User: The target is adhesion G-protein coupled receptor G6 from Amphibalanus amphitrite, possibly just one domain: MFRLTICLLVLGAALAKPAEKASDKSANHAAALKSEMLHSQKTAIEVGESRGLSDEPQPLPKPTTNSTDLRQMSYFVLNSGQYYFASTNYPNDDYPNYDYFSFVLDTASGYPMEIYCNPFDVESHPNCDYDWLQLDYTKYCGSGAFYYYGTPIVVEFSSDGSITRPGFYCRVTVP

The starting antibody Fv is: VH: QVQLQESGPGLVKPSETLSLTCTVSGFSVSDDRWHWVRQAPGKGLEWLGVIYGFGQTNYNTPFTSRLTISVDTSKNQFSLKLSSVTAADTAVYYCARSEFFGLDHWGQGTLVTVSS VL: EIVLTQSPDFQSVTPKEKVTITCRASQSIKIALHWYQQKPDQSPKLLIKHASTLESGIPSRFSGSGSGTDFTLTINSLEAEDAATYYCQQAYSLSITFGQGTKLEIK

Folding the sequences together gives this model.
Amino acid sequence: MFRLTICLLVLGAALAKPAEKASDKSANHAAALKSEMLHSQKTAIEVGESRGLSDEPQPLPKPTTNSTDLRQMSYFVLNSGQYYFASTNYPNDDYPNYDYFSFVLDTASGYPMEIYCNPFDVESHPNCDYDWLQLDYTKYCGSGAFYYYGTPIVVEFSSDGSITRPGFYCRVTVP
Amino acid sequence: QVQLQESGPGLVKPSETLSLTCTVSGFSVSDDRWHWVRQAPGKGLEWLGVIYGFGQTNYNTPFTSRLTISVDTSKNQFSLKLSSVTAADTAVYYCARSEFFGLDHWGQGTLVTVSS
Amino acid sequence: EIVLTQSPDFQSVTPKEKVTITCRASQSIKIALHWYQQKPDQSPKLLIKHASTLESGIPSRFSGSGSGTDFTLTINSLEAEDAATYYCQQAYSLSITFGQGTKLEIK
Repeated sequence: MFRLTICLLVLGAALAKPAEKASDKSANHAAALKSEMLHSQKTAIEVGESRGLSDEPQPLPKPTTNSTDLRQMSYFVLNSGQYYFASTNYPNDDYPNYDYFSFVLDTASGYPMEIYCNPFDVESHPNCDYDWLQLDYTKYCGSGAFYYYGTPIVVEFSSDGSITRPGFYCRVTVP
Repeated sequence: QVQLQESGPGLVKPSETLSLTCTVSGFSVSDDRWHWVRQAPGKGLEWLGVIYGFGQTNYNTPFTSRLTISVDTSKNQFSLKLSSVTAADTAVYYCARSEFFGLDHWGQGTLVTVSS
Repeated sequence: EIVLTQSPDFQSVTPKEKVTITCRASQSIKIALHWYQQKPDQSPKLLIKHASTLESGIPSRFSGSGSGTDFTLTINSLEAEDAATYYCQQAYSLSITFGQGTKLEIK
């Protein structure tokens, strides 16, 4: 109840706006790549216990690779529970220039997970061309909070050579 | 215990808008995922869409241009509007709650007939 | 879209016998599959969640198995009240889908 009230107020206030999506053809490409990655799950890293023991989010493991190639991204299979990831240096400093990290989140059960990013403050641009957090095909920049649902989810963060912001904290809830 | 009850007109003319409301008791509509499912006479179950308590929706693809699902947290209700109906929209309409996208609580269903 | 194909569409069965209904998904859905029972003129009732977990209050003669693409609902020692239509449903996609249904009749 309190969380929904906060979400409704945030939705009524100036929220971080998702960038305009790529064309429908780009969305189909991501779906095809996600299917290909399902075939590589044997290298996946299981995260969390079989049952969640705490409501407090646990940090996701640090990715071992920061590749733009989906086949080489760290692939985390999450058990039921709550987790988080955040921008580099969060909350103590802005994210650095020329930063990049990537990973894939999947659920052990196959149920969609919920990602809730709050706070979120990344260099604004109408198309998110400078700094951005990308969840699958959706880029996010600017300030505010948002939800994202799915499984698996490809997560990428990129910053360019100028203008840094406080960054973001994203809670991941796996049912 | 959670209870869901559909309400609305049982007869709708072609080309008009079908409008239904689901009243939720025993649980807050703001905390869960709320679905509309329909079943044409003698046919199987057809999922229409879901609304989260915070207002985000996801619609089954054939219905994206005609379907609106909304929530009213002050009345603990969520609603369905389906525009431009035809005889093919004649069905029993169910509201349901989900956990893990399993529909664990269902309304009793209401028959809506589209007849000219 | 994830398509669920049930088999058979219809089965006439004798009480006390074992009944098996299958559901095949067009892609892996891991264990994100549910089974429902719908009796005539009633709302569907959740029987099995997570492919194999019996919902509270459901008789132990019902069981589910499978993961990935192939799933099975089993009724060990069929009872007369089990005459119904059974649906599988995937919960992997945010756009959920149902199988076409399997109708069981009692001889």

Where do they meet?

Model: The light chain covers the target loop from Ser109 to Pro112 and reaches Asp106, Tyr149 and Thr151. The heavy chain also meets target Pro112 and Tyr149, and extends to Pro175. All structures and binding effects here are computed rather than measured. Numbering is sequential along each chain, and antibody residues are marked heavy or light. Each design is compared with the template, the best design so far.

User: What does heavy Leu103→Phe do in CDR-H3?

Model: The leucine has no steady target contact. The substitution gives a predicted gain and enters the template. Phenylalanine makes no steady contact either, but heavy Gln56 now meets target Tyr147, and light Ser93 hydrogen-bonds to the backbone of target Gly110 and Thr151. The benefit is probably indirect.

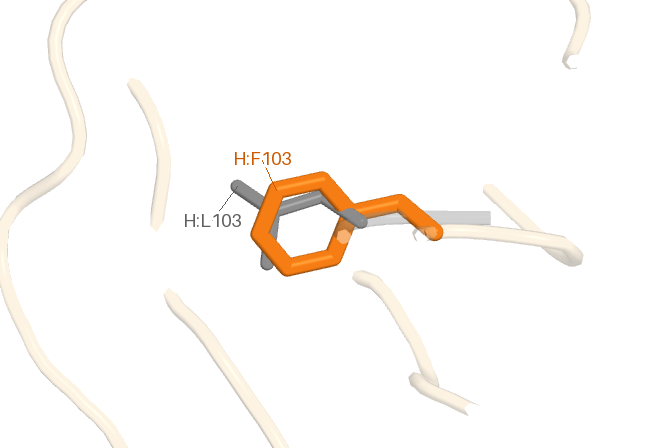
Heavy Leu103→Phe, with the old side chain gray and the new orange; target residues, blue in close-ups, are too distant to appear. Here and below, any dashes link polar atoms that lie close in one sampled model; the text follows the consensus of the predictions, so the two can differ.

User: And light Leu94→Pro in CDR-L3?

Model: The leucine lies against target Pro112, Tyr149 and Gly150. Predicted binding is much stronger, and proline is carried forward. It keeps only the Tyr149 contact, but the antibody shifts: heavy Tyr52 moves from target Tyr149 to Tyr147, and heavy Phe100 engages target Tyr111 and Glu114, while light Lys30 loses its salt bridge to target Asp106. Proline's restricted backbone may favor this arrangement.

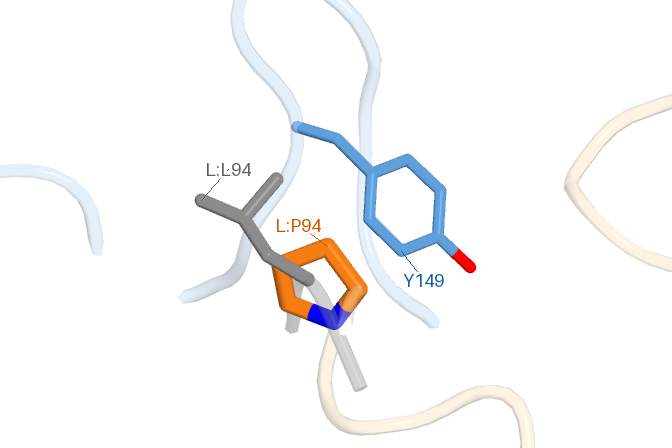
Light Leu94→Pro beside target Tyr149, with the old binder overlaid on the new pose.

User: What about heavy Tyr52→Leu in CDR-H2?

Model: The tyrosine rests against target Tyr147. Leucine brings a large predicted loss, so the template stands. The antibody cannot be placed reliably, which suggests that contact between the two rings matters.

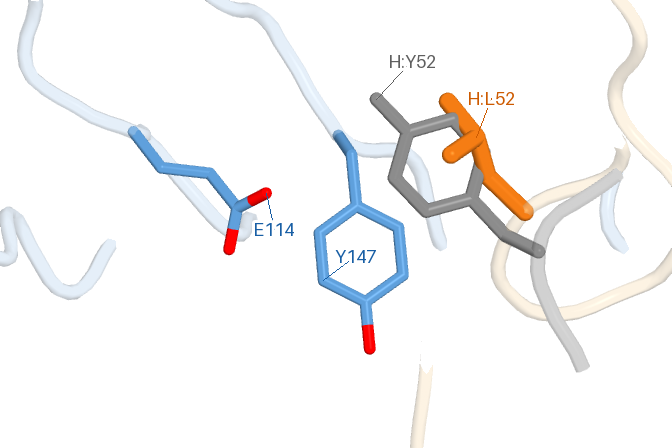
Heavy Tyr52→Leu overlaid on the earlier pose, with target Glu114 and Tyr147.

User: How does light Ile31→Leu fare in CDR-L1?

Model: The isoleucine contacts target Ser109 and Tyr111. This substitution is predicted to be harmful and is dropped. Leucine only grazes both residues, so branching nearer the backbone probably fits this loop better.

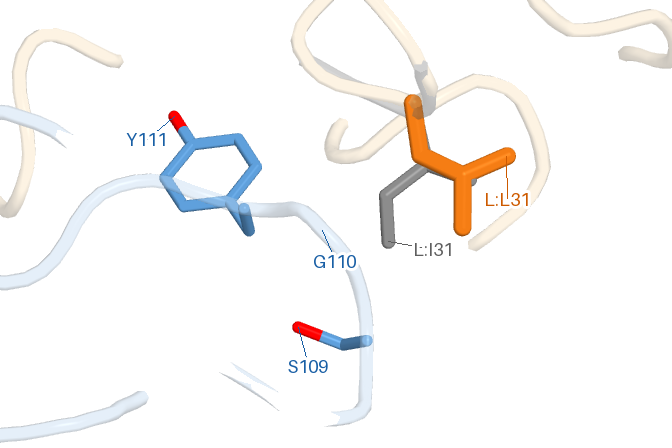
Light Ile31→Leu with target Ser109, Gly110 and Tyr111.

User: What happens with heavy Arg33→Lys in CDR-H1?

Model: The arginine forms a salt bridge with target Glu114 and touches Tyr147. Lysine is predicted to be neutral, and arginine stays. The Tyr147 contact goes but the bridge survives, suggesting that charge is the main requirement.

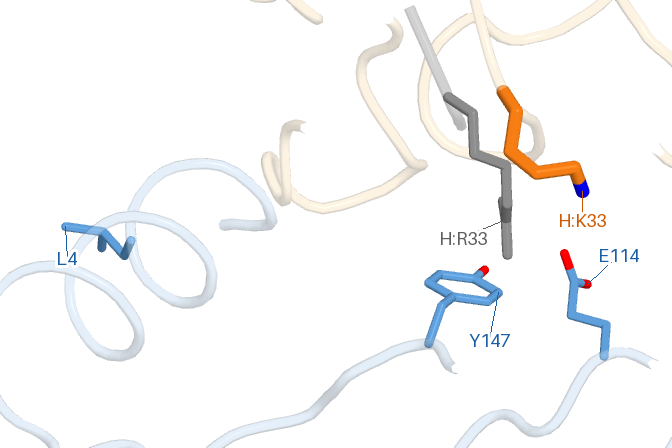
Heavy Arg33→Lys with target Leu4, Glu114 and Tyr147.

User: And heavy Phe27→Ile in the same loop?

Model: The phenylalanine has no lasting contact with the target. Predicted binding is about the same, leaving the template unchanged. Heavy Phe54 picks up target Phe146, but isoleucine itself stays unengaged, which may explain the tolerance.

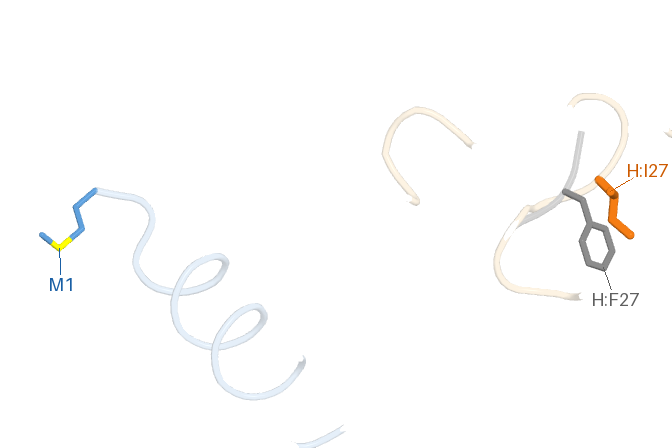
Heavy Phe27→Ile with target Met1.

User: What does heavy Arg33→Asn do?

Model: It replaces the arginine that meets target Glu114 and Tyr147. Predicted binding is much weaker, and the design is set aside. Asparagine holds no steady contact, and the pose shifts, parting heavy Tyr52 from target Tyr147 and heavy Phe100 from target Glu114. A short, uncharged side chain presumably cannot anchor the glutamate.

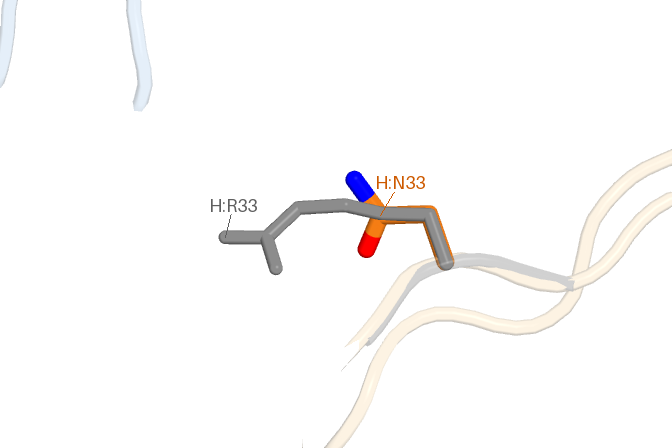
Heavy Arg33→Asn, with the old binder overlaid on the new pose and no target residue near enough to draw.

User: How about light Ala91→Met in CDR-L3?

Model: The alanine's backbone hydrogen-bonds to target Tyr149. Methionine is expected to reduce affinity and is not kept. That bond persists, but heavy Phe101 trades target Tyr149 for Tyr111 and Pro175, and heavy Phe100 loses its packing against target Tyr111. The added bulk seems to disturb neighboring rings.

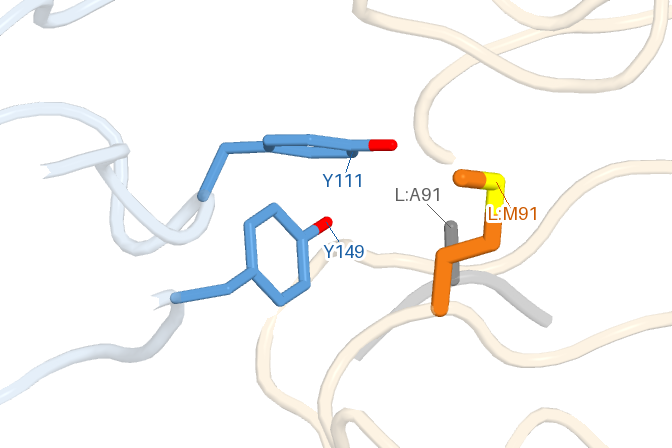
Light Ala91→Met with target Tyr111 and Tyr149.

User: And heavy Phe100→Gly in CDR-H3?

Model: The phenylalanine touches target Tyr111, Glu114, Thr173 and Pro175, and its backbone hydrogen-bonds to Tyr111. Glycine is predicted to be strongly deleterious, so phenylalanine remains. No dependable pose emerges, plausibly because glycine removes a broad contact surface and loosens the loop.

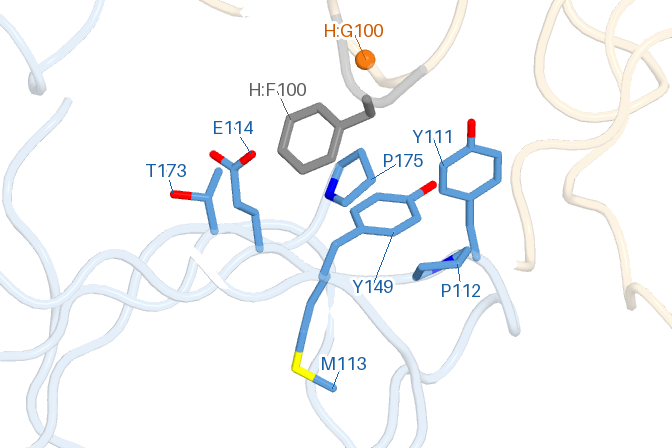
Heavy Phe100→Gly overlaid on the earlier pose, with target residues including Tyr111, Glu114, Thr173 and Pro175.

User: What follows from heavy Gln56→Val in CDR-H2?

Model: The glutamine lies against target Phe146 and Tyr147, hydrogen-bonding to the latter's backbone. The predicted loss is large, and glutamine stays. In a shifted pose, valine touches target Cys7 instead. It probably fails to hold the strand because it lacks glutamine's reach and amide.

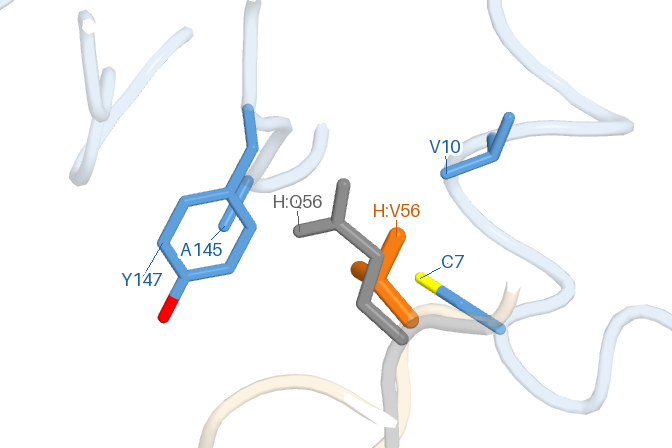
Heavy Gln56→Val with target Cys7, Val10, Ala145 and Tyr147, the old binder overlaid on the new pose.

User: What about heavy Glu99→Tyr in CDR-H3?

Model: The glutamate has no steady target partner. The substitution is predicted to be harmless but is not adopted. Tyrosine only brushes target Pro175, while heavy Phe100 adds target Met113. The position appears peripheral.

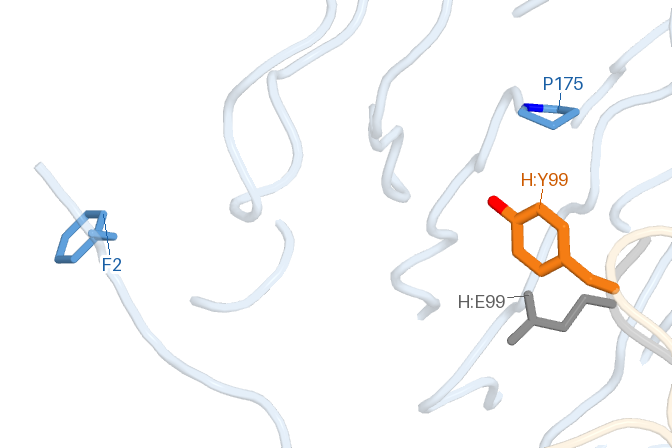
Heavy Glu99→Tyr with target Phe2 and Pro175.

User: How does light Ala91→Arg compare?

Model: Alanine, again, bonds to target Tyr149 through its backbone. Arginine is expected to reduce affinity sharply and is discarded. The antibody's placement becomes uncertain. Together with methionine, this suggests limited room, with charge perhaps adding a penalty.

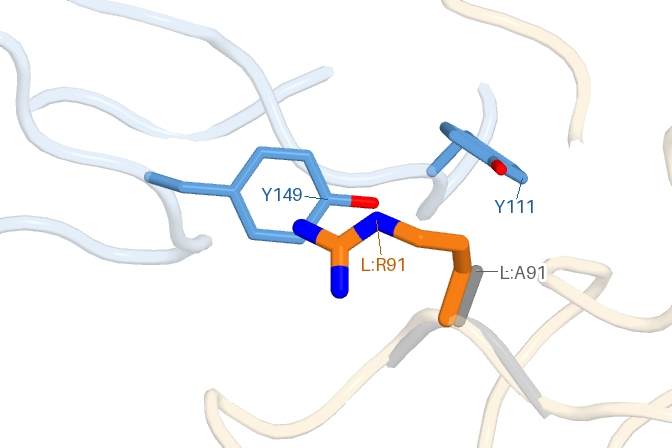
Light Ala91→Arg overlaid on the earlier pose, with target Tyr111 and Tyr149.

User: And heavy Arg97→Phe at the base of CDR-H3?

Model: This arginine makes no consistent target contact. Predicted binding is far weaker, so the template holds. Phenylalanine makes none either, yet the pose shifts. The contacts do not explain the loss, though arginine may support the loop's shape.

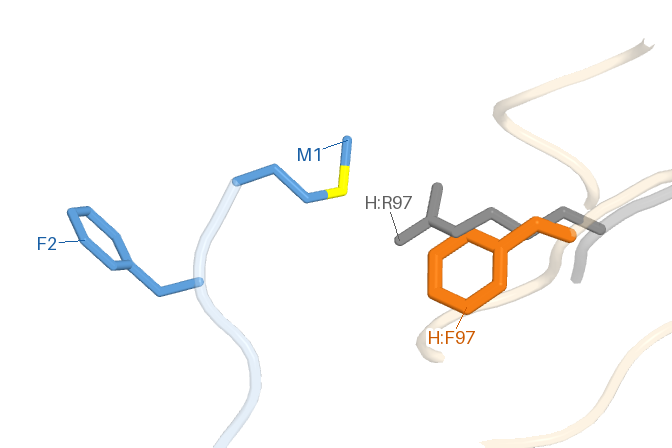
Heavy Arg97→Phe with target Met1 and Phe2.

User: What does heavy Phe100→Tyr do?

Model: It adds a hydroxyl to the ring lying among target Tyr111, Glu114, Thr173 and Pro175. That is predicted to be very harmful, and phenylalanine is retained. As with glycine, no reliable pose results. The site may need a ring yet lack room for a polar tip.

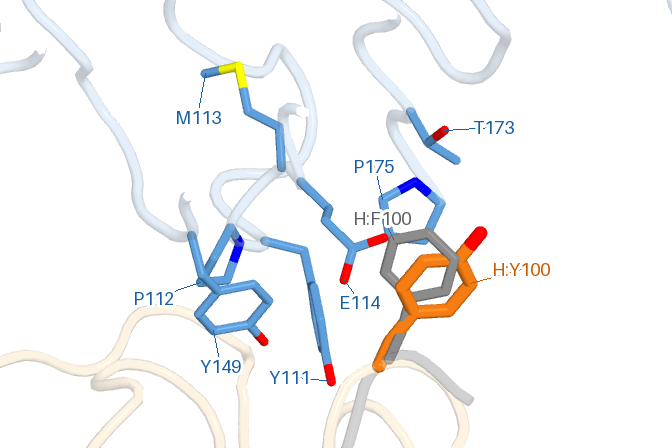
Heavy Phe100→Tyr with target residues including Tyr111, Glu114, Thr173 and Pro175.

User: How about heavy Arg33→Tyr?

Model: The arginine pairs with target Glu114 and leans on Tyr147. A large predicted loss keeps tyrosine out of the template. It hydrogen-bonds to Glu114 and touches target Tyr149, but the surrounding contacts rearrange as they do with asparagine. A neutral hydrogen bond apparently cannot replace the salt bridge.

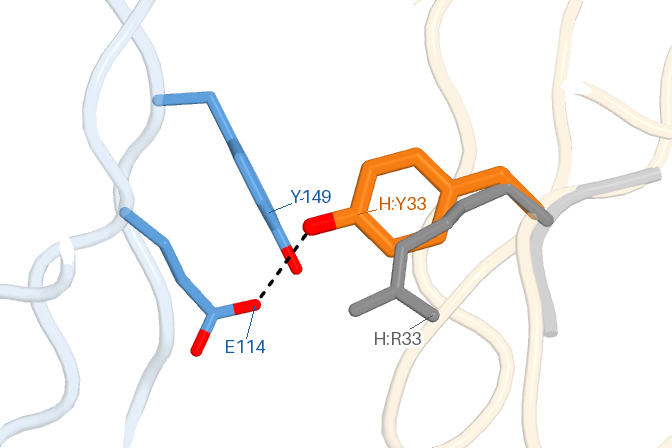
Heavy Arg33→Tyr with target Glu114 and Tyr149, the old binder overlaid on the new pose.

User: And light Lys30→Arg in CDR-L1?

Model: In the template, the lysine touches target Gly110. Arginine is predicted to be beneficial and is carried forward. It keeps that contact and restores the salt bridge to target Asp106, while light Ala91 takes over from heavy Phe100 in packing against target Tyr111. Arginine's longer reach probably suits the aspartate in this pose.

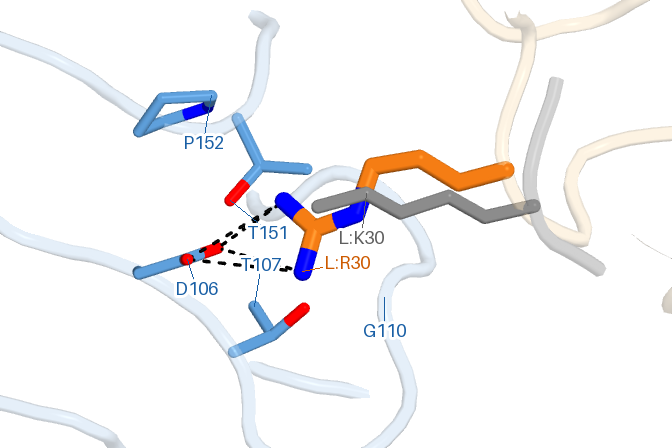
Light Lys30→Arg with target residues including Asp106, Thr107 and Gly110.

User: What happens with heavy Phe54→Arg in CDR-H2?

Model: The phenylalanine sits against target Tyr116 and Tyr147. The substitution is predicted to be neutral, so the template is unchanged. Arginine keeps both contacts and hydrogen-bonds to Tyr116, but heavy Arg33 loses target Tyr147. These effects may cancel.

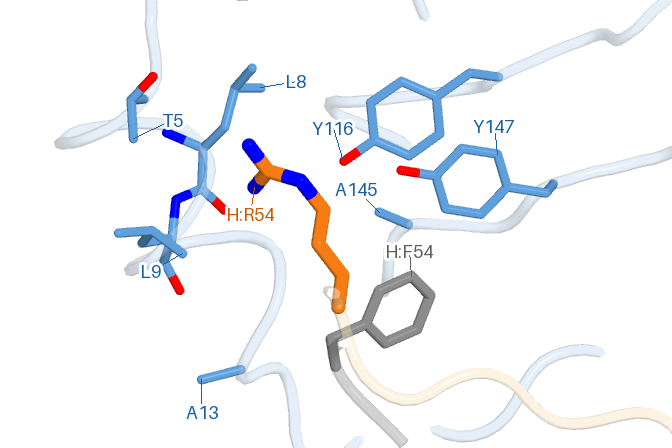
Heavy Phe54→Arg with target residues including Tyr116, Ala145 and Tyr147.

User: Which design is best overall, and what does this target want?

Model: Heavy Leu103→Phe + light Leu94→Pro + light Lys30→Arg comes out best, with a large predicted gain over the start and a confidently modelled interface. Its sequence is: VH: QVQLQESGPGLVKPSETLSLTCTVSGFSVSDDRWHWVRQAPGKGLEWLGVIYGFGQTNYNTPFTSRLTISVDTSKNQFSLKLSSVTAADTAVYYCARSEFFGFDHWGQGTLVTVSS VL: EIVLTQSPDFQSVTPKEKVTITCRASQSIRIALHWYQQKPDQSPKLLIKHASTLESGIPSRFSGSGSGTDFTLTINSLEAEDAATYYCQQAYSPSITFGQGTKLEIK

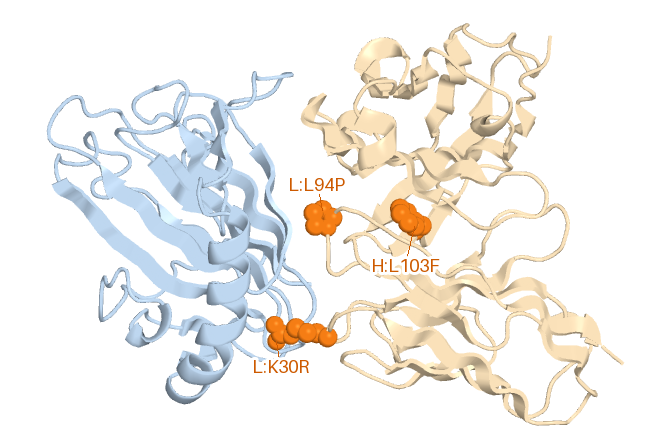
The whole final complex, with the target pale blue, the binder pale orange and side chains that differ from the start as orange spheres.

On the heavy chain, the predictions favor a positive charge at 33 for target Glu114, and phenylalanine at 100 against target Met113, Glu114, Thr173 and Pro175. Target Tyr147 is best served by tyrosine at heavy 52 and a hydrogen-bonding glutamine at heavy 56. Heavy Arg97 and Phe103 seem to help indirectly, while heavy 27, 54 and 99 each tolerate the one substitution tried.

On the light chain, they favor arginine at 30 for target Asp106, isoleucine at 31 against target Ser109 and Tyr111, a small residue at 91, and proline at 94 beside target Tyr149.

They argue against removing the charge at heavy 33, putting bulk at light 91, swapping heavy Tyr52 or Gln56 for shorter aliphatic residues, or adding even a hydroxyl to heavy Phe100.